# Shaping a nanobody against an anti-sigma factor antagonist

The surface this nanobody covers on its target, an anti-sigma factor antagonist, is made of neighbouring helices and a loop near the end of the chain. The helices mix hydrophobic side chains with arginines, and the loop carries a tryptophan. All structures and binding effects here are computed predictions, not experimental measurements.

The target sequence: MDRGERNAEPGRVVLRPAGEIDMATAGEFEATLTEALHRPGVREVVVDLAAVRFLDSSGVRVLVHGVSVGRERDVTLRVTDPQPGVARVLRITGVNTLLGFADSDSDSDAGRPVARGWRGLD

The starting nanobody: EVQLLESGGGLVQPGGSLRLSCAASGFTSDLATESWVRQAPGKGPEWVSGIIVLLGITYYADSVKGRFTISRDNSKNTLYLQMNSLRAEDTAVYYCAREDYLSPYPGFHYRGQGTLVTVSS

The predicted pose of the binder on its target:
């Protein structure tokens, strides 16, 4: 069957990194992401973060660079299923807004987390 | 010990300008956002502007777009808010606030004591 590959659809590539994305591993992740974004016929690259336990500044910079590459090539870069710690990093760095991962109130929340906590912690 | 200390508030006429500063000390990570939040008399807090420390990306409330500019000098660990074309409705106590990757929930931050901005004729 043409749809036997998991998450494979025409023009869509799914990447499933695992473990820690930090200074030691960010280069491998970047190479994989960049290859996918340059692949002929690709319109969307999805990075499934379900198996990623840790993401630091090195990993964030790779994702941000990937957004730029995607924009130049008219390819959408998205992320899915971050674990709680990784989700926090994406939110606090504003990367989730750039990637379209959490759209509605998260755009305002990237600039408003203090207002929500302000009442509860003052 | 971590601290945020605001300064630069004062009395200014409508149409005037002020530059607020927020000196940060004791923070060790750039996985953070820093914001200006204001509270006018009798009102709840209102988020004004934010910056993503790592990436330098800035955000503004609609009410201040085009009049206010947020910036950060990373070498001095100091956040700024340049406020131009001030209006009476900008009168408030202005706080700087920070959330980093260690914060236990969204909205839980370090916060300064605030600096008063009064815009009056």
């Amino acid at each position: 069957m043409d749809r036997g590959e998991r998450n494979a659809e025409p023009g869509r590539v799914v990447l499933r990194p695992a473990g820690e994305i930090d200074m030691a591993t960010a280069g491998e992740f970047e190479a994989t992401l960049t290859e996918a974004l340059h692949r002929p016929g690709v319109r969307e690259v999805v990075v499934d973060l379900a198996a990623v336990r840790f993401l630091d500044s090195s990993g964030v910079r790779v994702l941000v660079h990937g957004v730029s590459v995607g924009r130049e090539r008219d390819v959408t870069l998205r992320v899915t299923d971050p674990q709680p710690g990784v989700a926090r990093v994406l939110r606090i760095t504003g990367v989730n807004t750039l990637l379209g991962f959490a759209d509605s109130d998260s755009d305002s929340d990237a600039g408003r987390p203090v207002a929500r906590g302000w009442r509860g912690l003052d | 010990e971590v601290q945020l200390l605001e300064s630069g508030g004062g009395l200014v006429q409508p149409g005037g300008s002020l530059r607020l500063s927020c000196a940060a000390s004791g923070f060790t990570s750039d996985l953070a956002t820093e914001s200006w939040v204001r509270q006018a008399p009798g009102k709840g807090p209102e988020w004004v502007s934010g910056i993503i420390v790592l990436l330098g990306i800035t955000y503004y409330a609609d009410s201040v777009k085009g009049r206010f500019t947020i910036s950060r000098d990373n070498s001095k660990n100091t956040l700024y808010l340049q406020m131009n074309s001030l209006r009476a409705e900008d009168t408030a106590v202005y706080y700087c606030a920070r959330e980093d990757y260690l914060s236990p929930y969204p909205g839980f931050h370090y916060r300064g004591q605030g600096t008063l901005v009064t815009v009056s004729s």

Numbering runs sequentially along each chain, without an antibody scheme. At the start, the binder's first recognition loop, CDR1, meets target Ser57, Val89 and Ile92. CDR2 covers a patch including target Val60, Val64, Thr93 and Leu98, CDR3 reaches target Arg91, and the framework rests against target Trp118. Each step is made on the best design so far and compared with it.

## 1. Pro106Gly

How does Pro106Gly change binding to the target? It sharply erodes predicted binding. Binder Pro106, in CDR3, only grazes target Arg91 and Arg116, yet with glycine the nanobody has no reliable placement. Such light contacts hardly explain the loss, though glycine may make the loop too flexible. Proline stays.

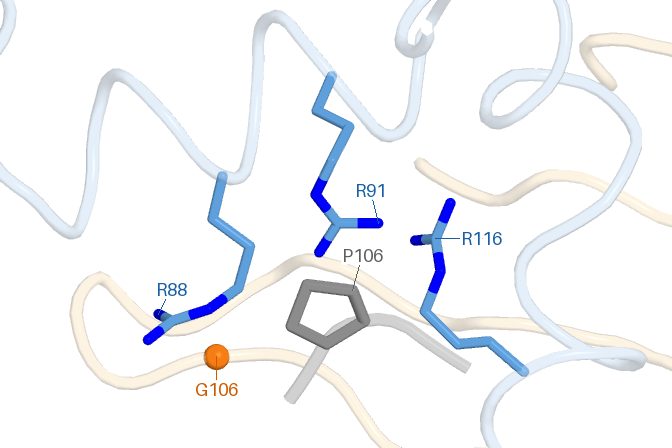
Pro106Gly is laid onto the earlier design's pose, with the old side chain gray, the new residue orange, and target Arg88, Arg91 and Arg116 blue. In every panel, a dashed line is a polar contact in that particular model; only those that persist from model to model count as bonds in the text.

## 2. His109Ile

How would you characterise the effect of His109Ile? It is neutral: predicted binding is about the same. The CDR3 histidine brushes target Leu121, while isoleucine rests against Leu121 and Gly117. Elsewhere, contacts form with target Pro113 and Arg88, but binder Thr33 leaves target Ile92. The exchange brings no clear benefit and is not kept.

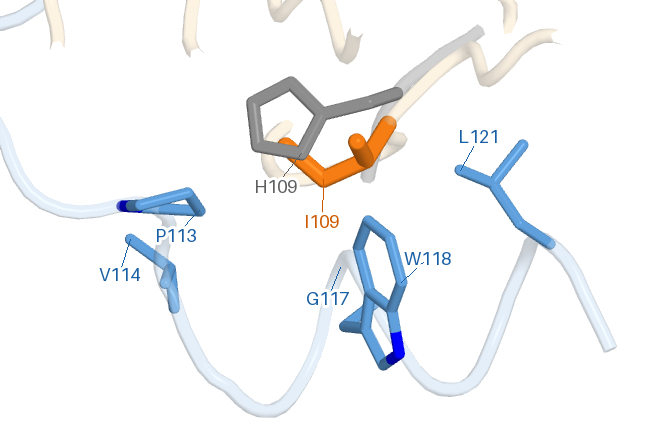
His109Ile is shown with target Pro113, Val114, Gly117, Trp118 and Leu121.

## 3. Leu54Asn + Pro106Ile

Does Leu54Asn + Pro106Ile sacrifice binding strength? Yes, a great deal of predicted strength is lost. Binder Leu54, in CDR2, lies against target Ser57, Val60 and Arg61, while binder Pro106 is peripheral. The variant has no dependable bound arrangement. Polar asparagine may suit that patch poorly, but either mutation could be responsible, and both are dropped.

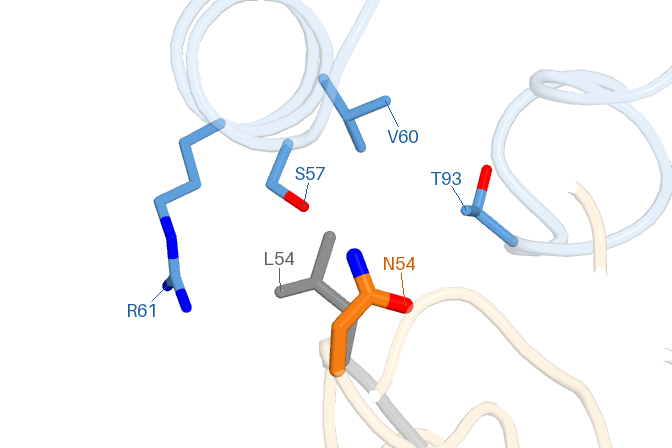
Leu54Asn is laid onto the earlier pose beside target Ser57, Val60, Arg61 and Thr93.

## 4. Ile57Gln

Does Ile57Gln improve binding? No, it makes modelled binding much worse. Binder Ile57, in CDR2, makes a hydrophobic contact with target Leu98, and with glutamine the complex becomes uncertain. An amide is probably a poor partner for leucine, which cannot satisfy its hydrogen bonding. We keep isoleucine.

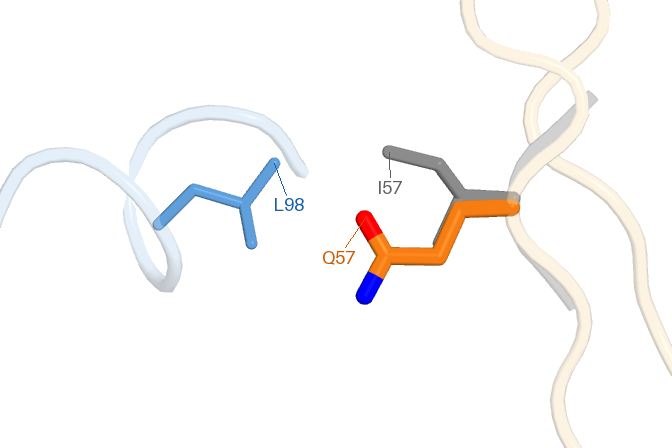
Ile57Gln is shown with target Leu98.

## 5. Ala32Val

What does Ala32Val do to binding? It is predicted to erode it severely. Binder Ala32, in CDR1, just reaches target Ile92, and the valine variant finds no convincing fit. The contact says little about why, but a larger, branched side chain may crowd the loop. Alanine remains.

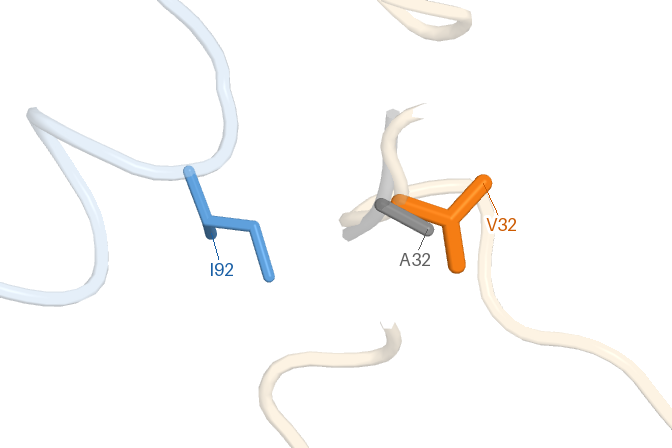
Ala32Val appears beside target Ile92.

## 6. Phe108Pro

What sort of effect does Phe108Pro have? A very unfavourable one: computed binding suffers badly. Binder Phe108, in CDR3, leans on target Leu121, whereas the proline variant cannot be placed with confidence. Proline removes the aromatic ring and restricts the backbone, and either change could matter. The mutation is discarded.

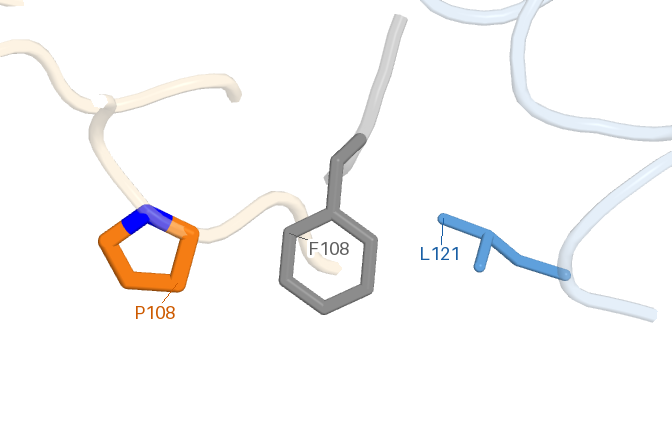
Phe108Pro is laid onto the earlier pose next to target Leu121.

## 7. Asp100Arg

Does Asp100Arg cost binding strength? Yes, the predicted cost is large. Binder Asp100, in CDR3, has only a glancing contact with target Ile92, and arginine leaves no trustworthy pose. A long, positive side chain may be hard to accommodate near a helix bearing target Arg88 and Arg91. We keep aspartate.

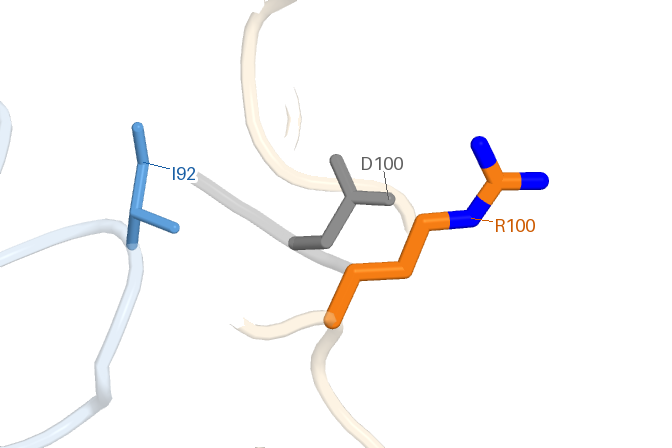
Asp100Arg is shown with target Ile92.

## 8. Leu55Val

Does Leu55Val improve binding to the target? No, predicted binding is far worse. Binder Leu55, in CDR2, sits against target Val64, and with valine the nanobody's position is unresolved. Both side chains are hydrophobic, so leucine's reach or shape is probably what counts. Leucine stays.

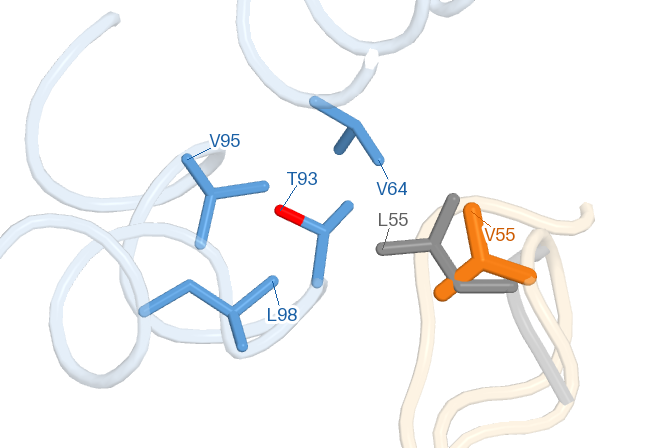
Leu55Val is laid onto the earlier pose among target Val64, Thr93, Val95 and Leu98.

## 9. Glu99Gln + His109Lys

How does Glu99Gln + His109Lys change binding? It greatly weakens predicted binding. In CDR3, Glu99 forms a salt bridge with target Arg91 and lies against target Ile92, while binder His109 skims target Leu121. No credible complex emerges for the variant. Removing a negative charge and adding a positive one plausibly suits this arginine-rich surface badly, though we cannot separate the effects. Neither mutation is kept.

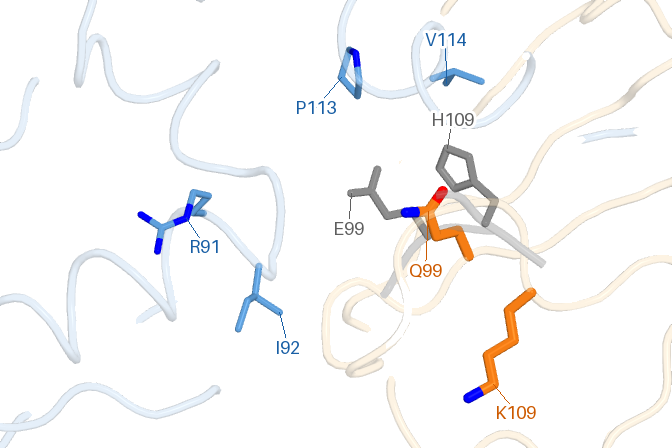
Glu99Gln + His109Lys is shown with target Arg91, Ile92, Pro113 and Val114.

## 10. Glu99Tyr

How should we describe the effect of Glu99Tyr? It is strongly unfavourable to modelled binding, and the bound position becomes unreliable. Tyrosine is bulky and neutral, so it cannot replace the salt bridge to target Arg91. Together with the previous step, this suggests that binder position 99 needs its charge. Glutamate remains.

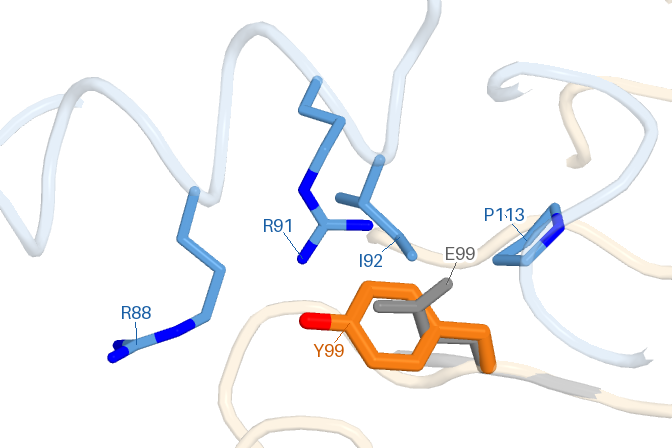
Glu99Tyr is laid onto the earlier pose near target Arg88, Arg91, Ile92 and Pro113.

## 11. Thr33Arg

Does Thr33Arg sacrifice binding strength? No, predicted strength improves greatly. Binder Thr33, in CDR1, rests on target Ile92. Arginine keeps that contact and adds hydrogen bonds to the backbone of target Arg91 and Ile92, although binder Ile57 loses touch with target Leu98. The longer side chain probably engages surface that threonine cannot reach. This becomes the best design so far.

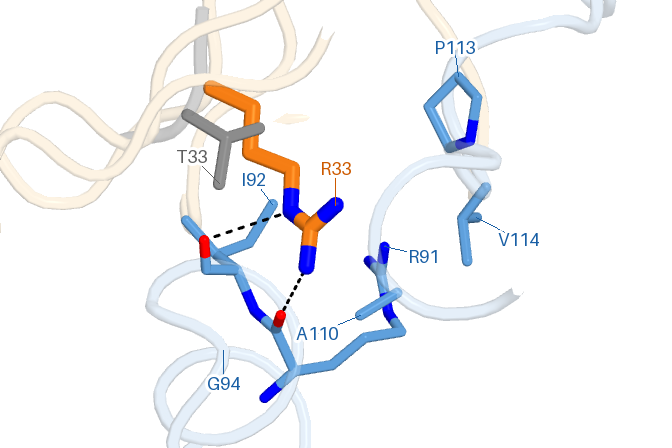
Thr33Arg is shown with target Arg91, Ile92, Gly94, Ala110, Pro113 and Val114.

## 12. Asp100Ile + Tyr110Ile

Does Asp100Ile + Tyr110Ile improve binding? No, it makes computed binding much worse. Before and after, binder position 100 grazes target Ile92 and position 110, also in CDR3, has no lasting target contact. But the pose shifts. Binder Asp30 loses its hydrogen bond to target Ser57, binder Tyr101 trades a hydrogen bond with target Arg88 for contact with Gly85, and binder Leu54 meets target Thr93. The harm seems indirect and cannot be assigned to either mutation, so both go.

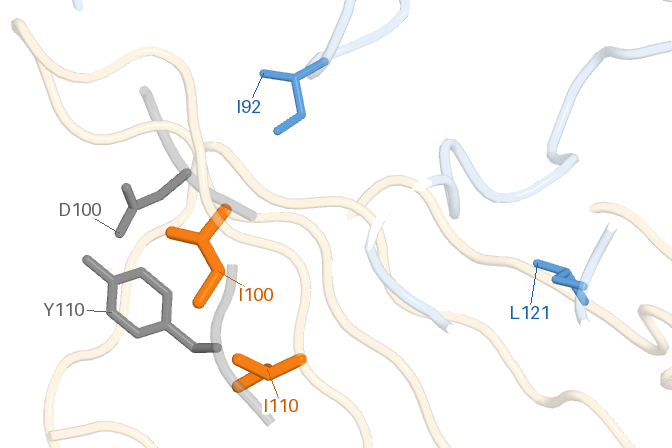
Asp100Ile + Tyr110Ile is shown with target Ile92 and Leu121.

## 13. Arg33Ile + Pro106Gly

What happens to binding with Arg33Ile + Pro106Gly? It is predicted to fall steeply, and no well-defined complex remains. Isoleucine cannot make the arginine's hydrogen bonds to the backbone of target Arg91 and Ile92. Binder Pro106 only brushes target Arg91, yet Pro106Gly was already very damaging alone, so we learn little about isoleucine itself. The pair is dropped.

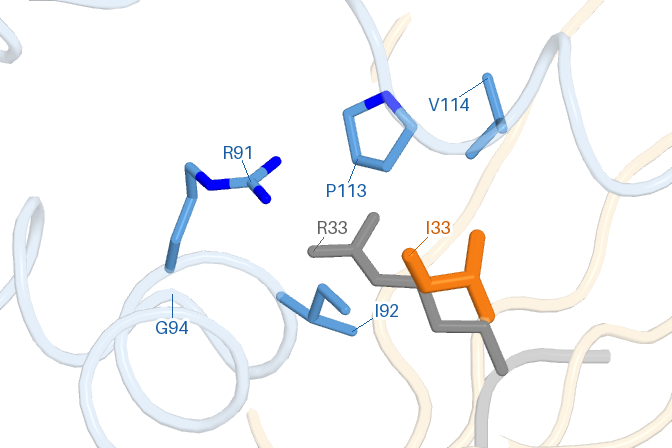
Arg33Ile is shown with target Arg91, Ile92, Gly94, Pro113 and Val114.

## 14. Ile52Ser

How would you characterise Ile52Ser? It is favourable: predicted binding improves. Binder Ile52, in CDR2, lies against target Thr93. Serine keeps the contact and also hydrogen bonds to that residue's backbone, a likely source of the gain.

The neighbours adjust too. Binder Leu55 gains target Val60 and Thr93, binder Leu54 loses target Arg61, and binder Arg33 moves its hydrogen bonding from target Arg91 and Ile92 to the backbone of target Gly111. Ser52 joins Arg33 in the best design so far.

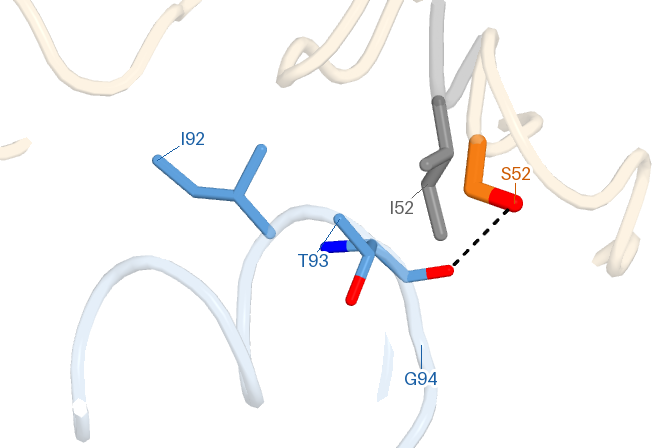
Ile52Ser is shown with target Ile92, Thr93 and Gly94.

## 15. His109Asp

Does His109Asp give up binding strength? No, expected strength is roughly preserved. In this design binder His109 has no persistent target contact, and aspartate only just reaches target Arg119. The charges are complementary, but the encounter is probably too marginal to matter. Histidine is retained.

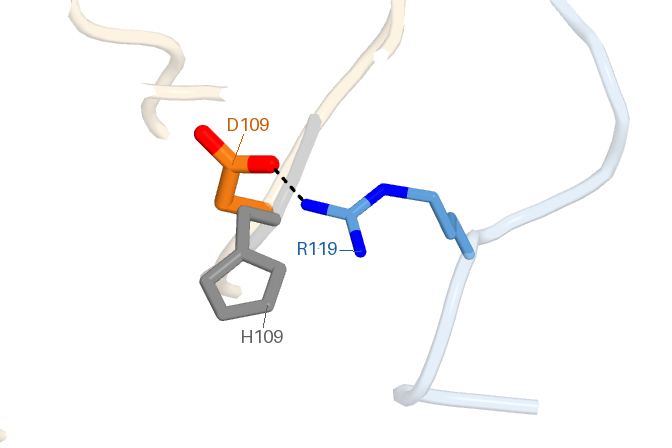
His109Asp appears beside target Arg119.

## 16. Asp100Gly + Pro106Ser

Does Asp100Gly + Pro106Ser improve binding? No, it is predicted to be roughly neutral. Binder Asp100 skims target Arg88 and Ile92, and glycine skims only Ile92. Serine gives up the proline's contact with target Val114. Elsewhere, some contacts with target Leu121 and Pro113 vanish while others form with target Ala110 and Gly117. Neither original side chain is indispensable in this pairing, but the mutations are not carried forward.

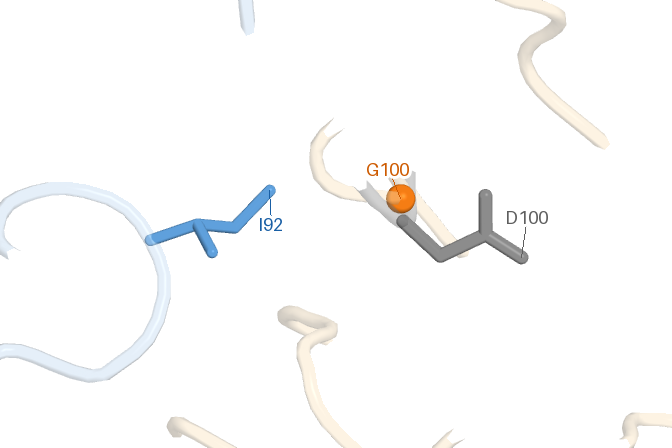
Asp100Gly is shown with target Ile92.

## 17. Arg33Leu + His109Asp

How does Arg33Leu + His109Asp change binding? It boosts predicted binding. Binder Arg33 hydrogen bonds to the backbone of target Gly111 but sits close to the like charge of target Arg91. Leucine instead settles against target Ile92 and Pro113, while binder Asp109 contacts and hydrogen bonds to target Trp118. Binder Leu31 and Tyr101 gain target Thr93 and Phe54 respectively, and binder Phe108 leaves target Pro113 and Trp118.

Since His109Asp alone was neutral on the same design, leucine probably drives the gain by replacing repulsion with hydrophobic contact, though the two may cooperate. Both enter the best design so far.

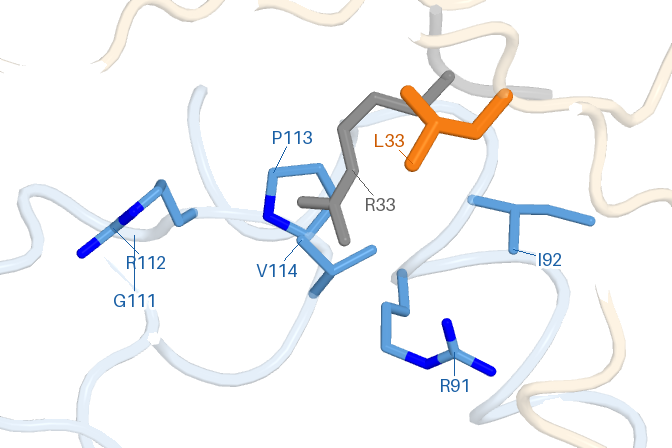
Arg33Leu is shown with target Arg91, Ile92, Gly111, Arg112, Pro113 and Val114.

## 18. Ala32Ile

What is the effect of Ala32Ile? It is unfavourable: modelled binding suffers greatly. Like alanine, isoleucine only grazes target Ile92. Meanwhile binder Leu31 and Tyr101 lose target Thr93 and Phe54, and binder Tyr59 loses its hydrogen bond to target Thr97. As with valine, extra bulk seems to disturb the surrounding fit. Alanine stays.

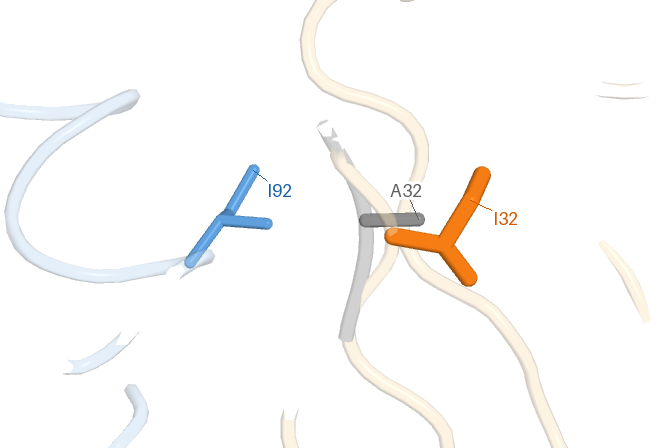
Ala32Ile appears beside target Ile92.

## What does this target want from a binder?

The best design overall comes from step 17. It carries Thr33Leu + Ile52Ser + His109Asp relative to the start and is predicted to bind far better.

Its sequence: EVQLLESGGGLVQPGGSLRLSCAASGFTSDLALESWVRQAPGKGPEWVSGISVLLGITYYADSVKGRFTISRDNSKNTLYLQMNSLRAEDTAVYYCAREDYLSPYPGFDYRGQGTLVTVSS

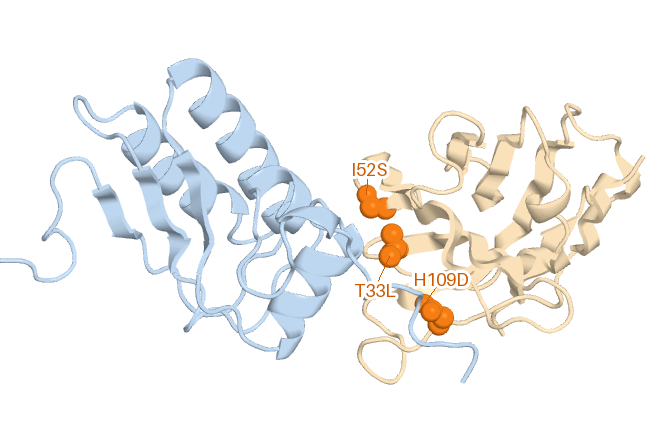
The whole final complex shows the target in pale blue and the binder in pale orange, with the side chains changed by Thr33Leu + Ile52Ser + His109Asp as orange spheres.

The predictions favour hydrophobic cover for the helices. Binder Leu31 meets target Val89, while binder Leu54, Leu55 and Ile57 span target Val60, Val64 and Leu98. At binder position 33, arginine does much better than threonine, and leucine, paired with Asp109, does better still against target Ile92 and Pro113.

They also favour well-placed polar groups: a small hydrogen-bonding serine at binder position 52 for target Thr93, and glutamate at binder position 99 for salt bridges to target Arg88 and Arg91. The CDR3 backbone also holds target Arg88, and binder Asp30 and Tyr59 hydrogen bond to target Ser57 and Thr97. Binder Val37, Pro45, Asp109 and Arg111 gather around target Trp118, although position 109 tolerates quite different side chains.

The predictions argue against enlarging binder Ala32, shortening Leu55, putting glutamine in place of Ile57, removing the charge of Glu99, or introducing arginine at 100, glycine at 106 or proline at 108. Several of these positions scarcely meet the target, so a light contact is no guarantee that a residue can be changed freely.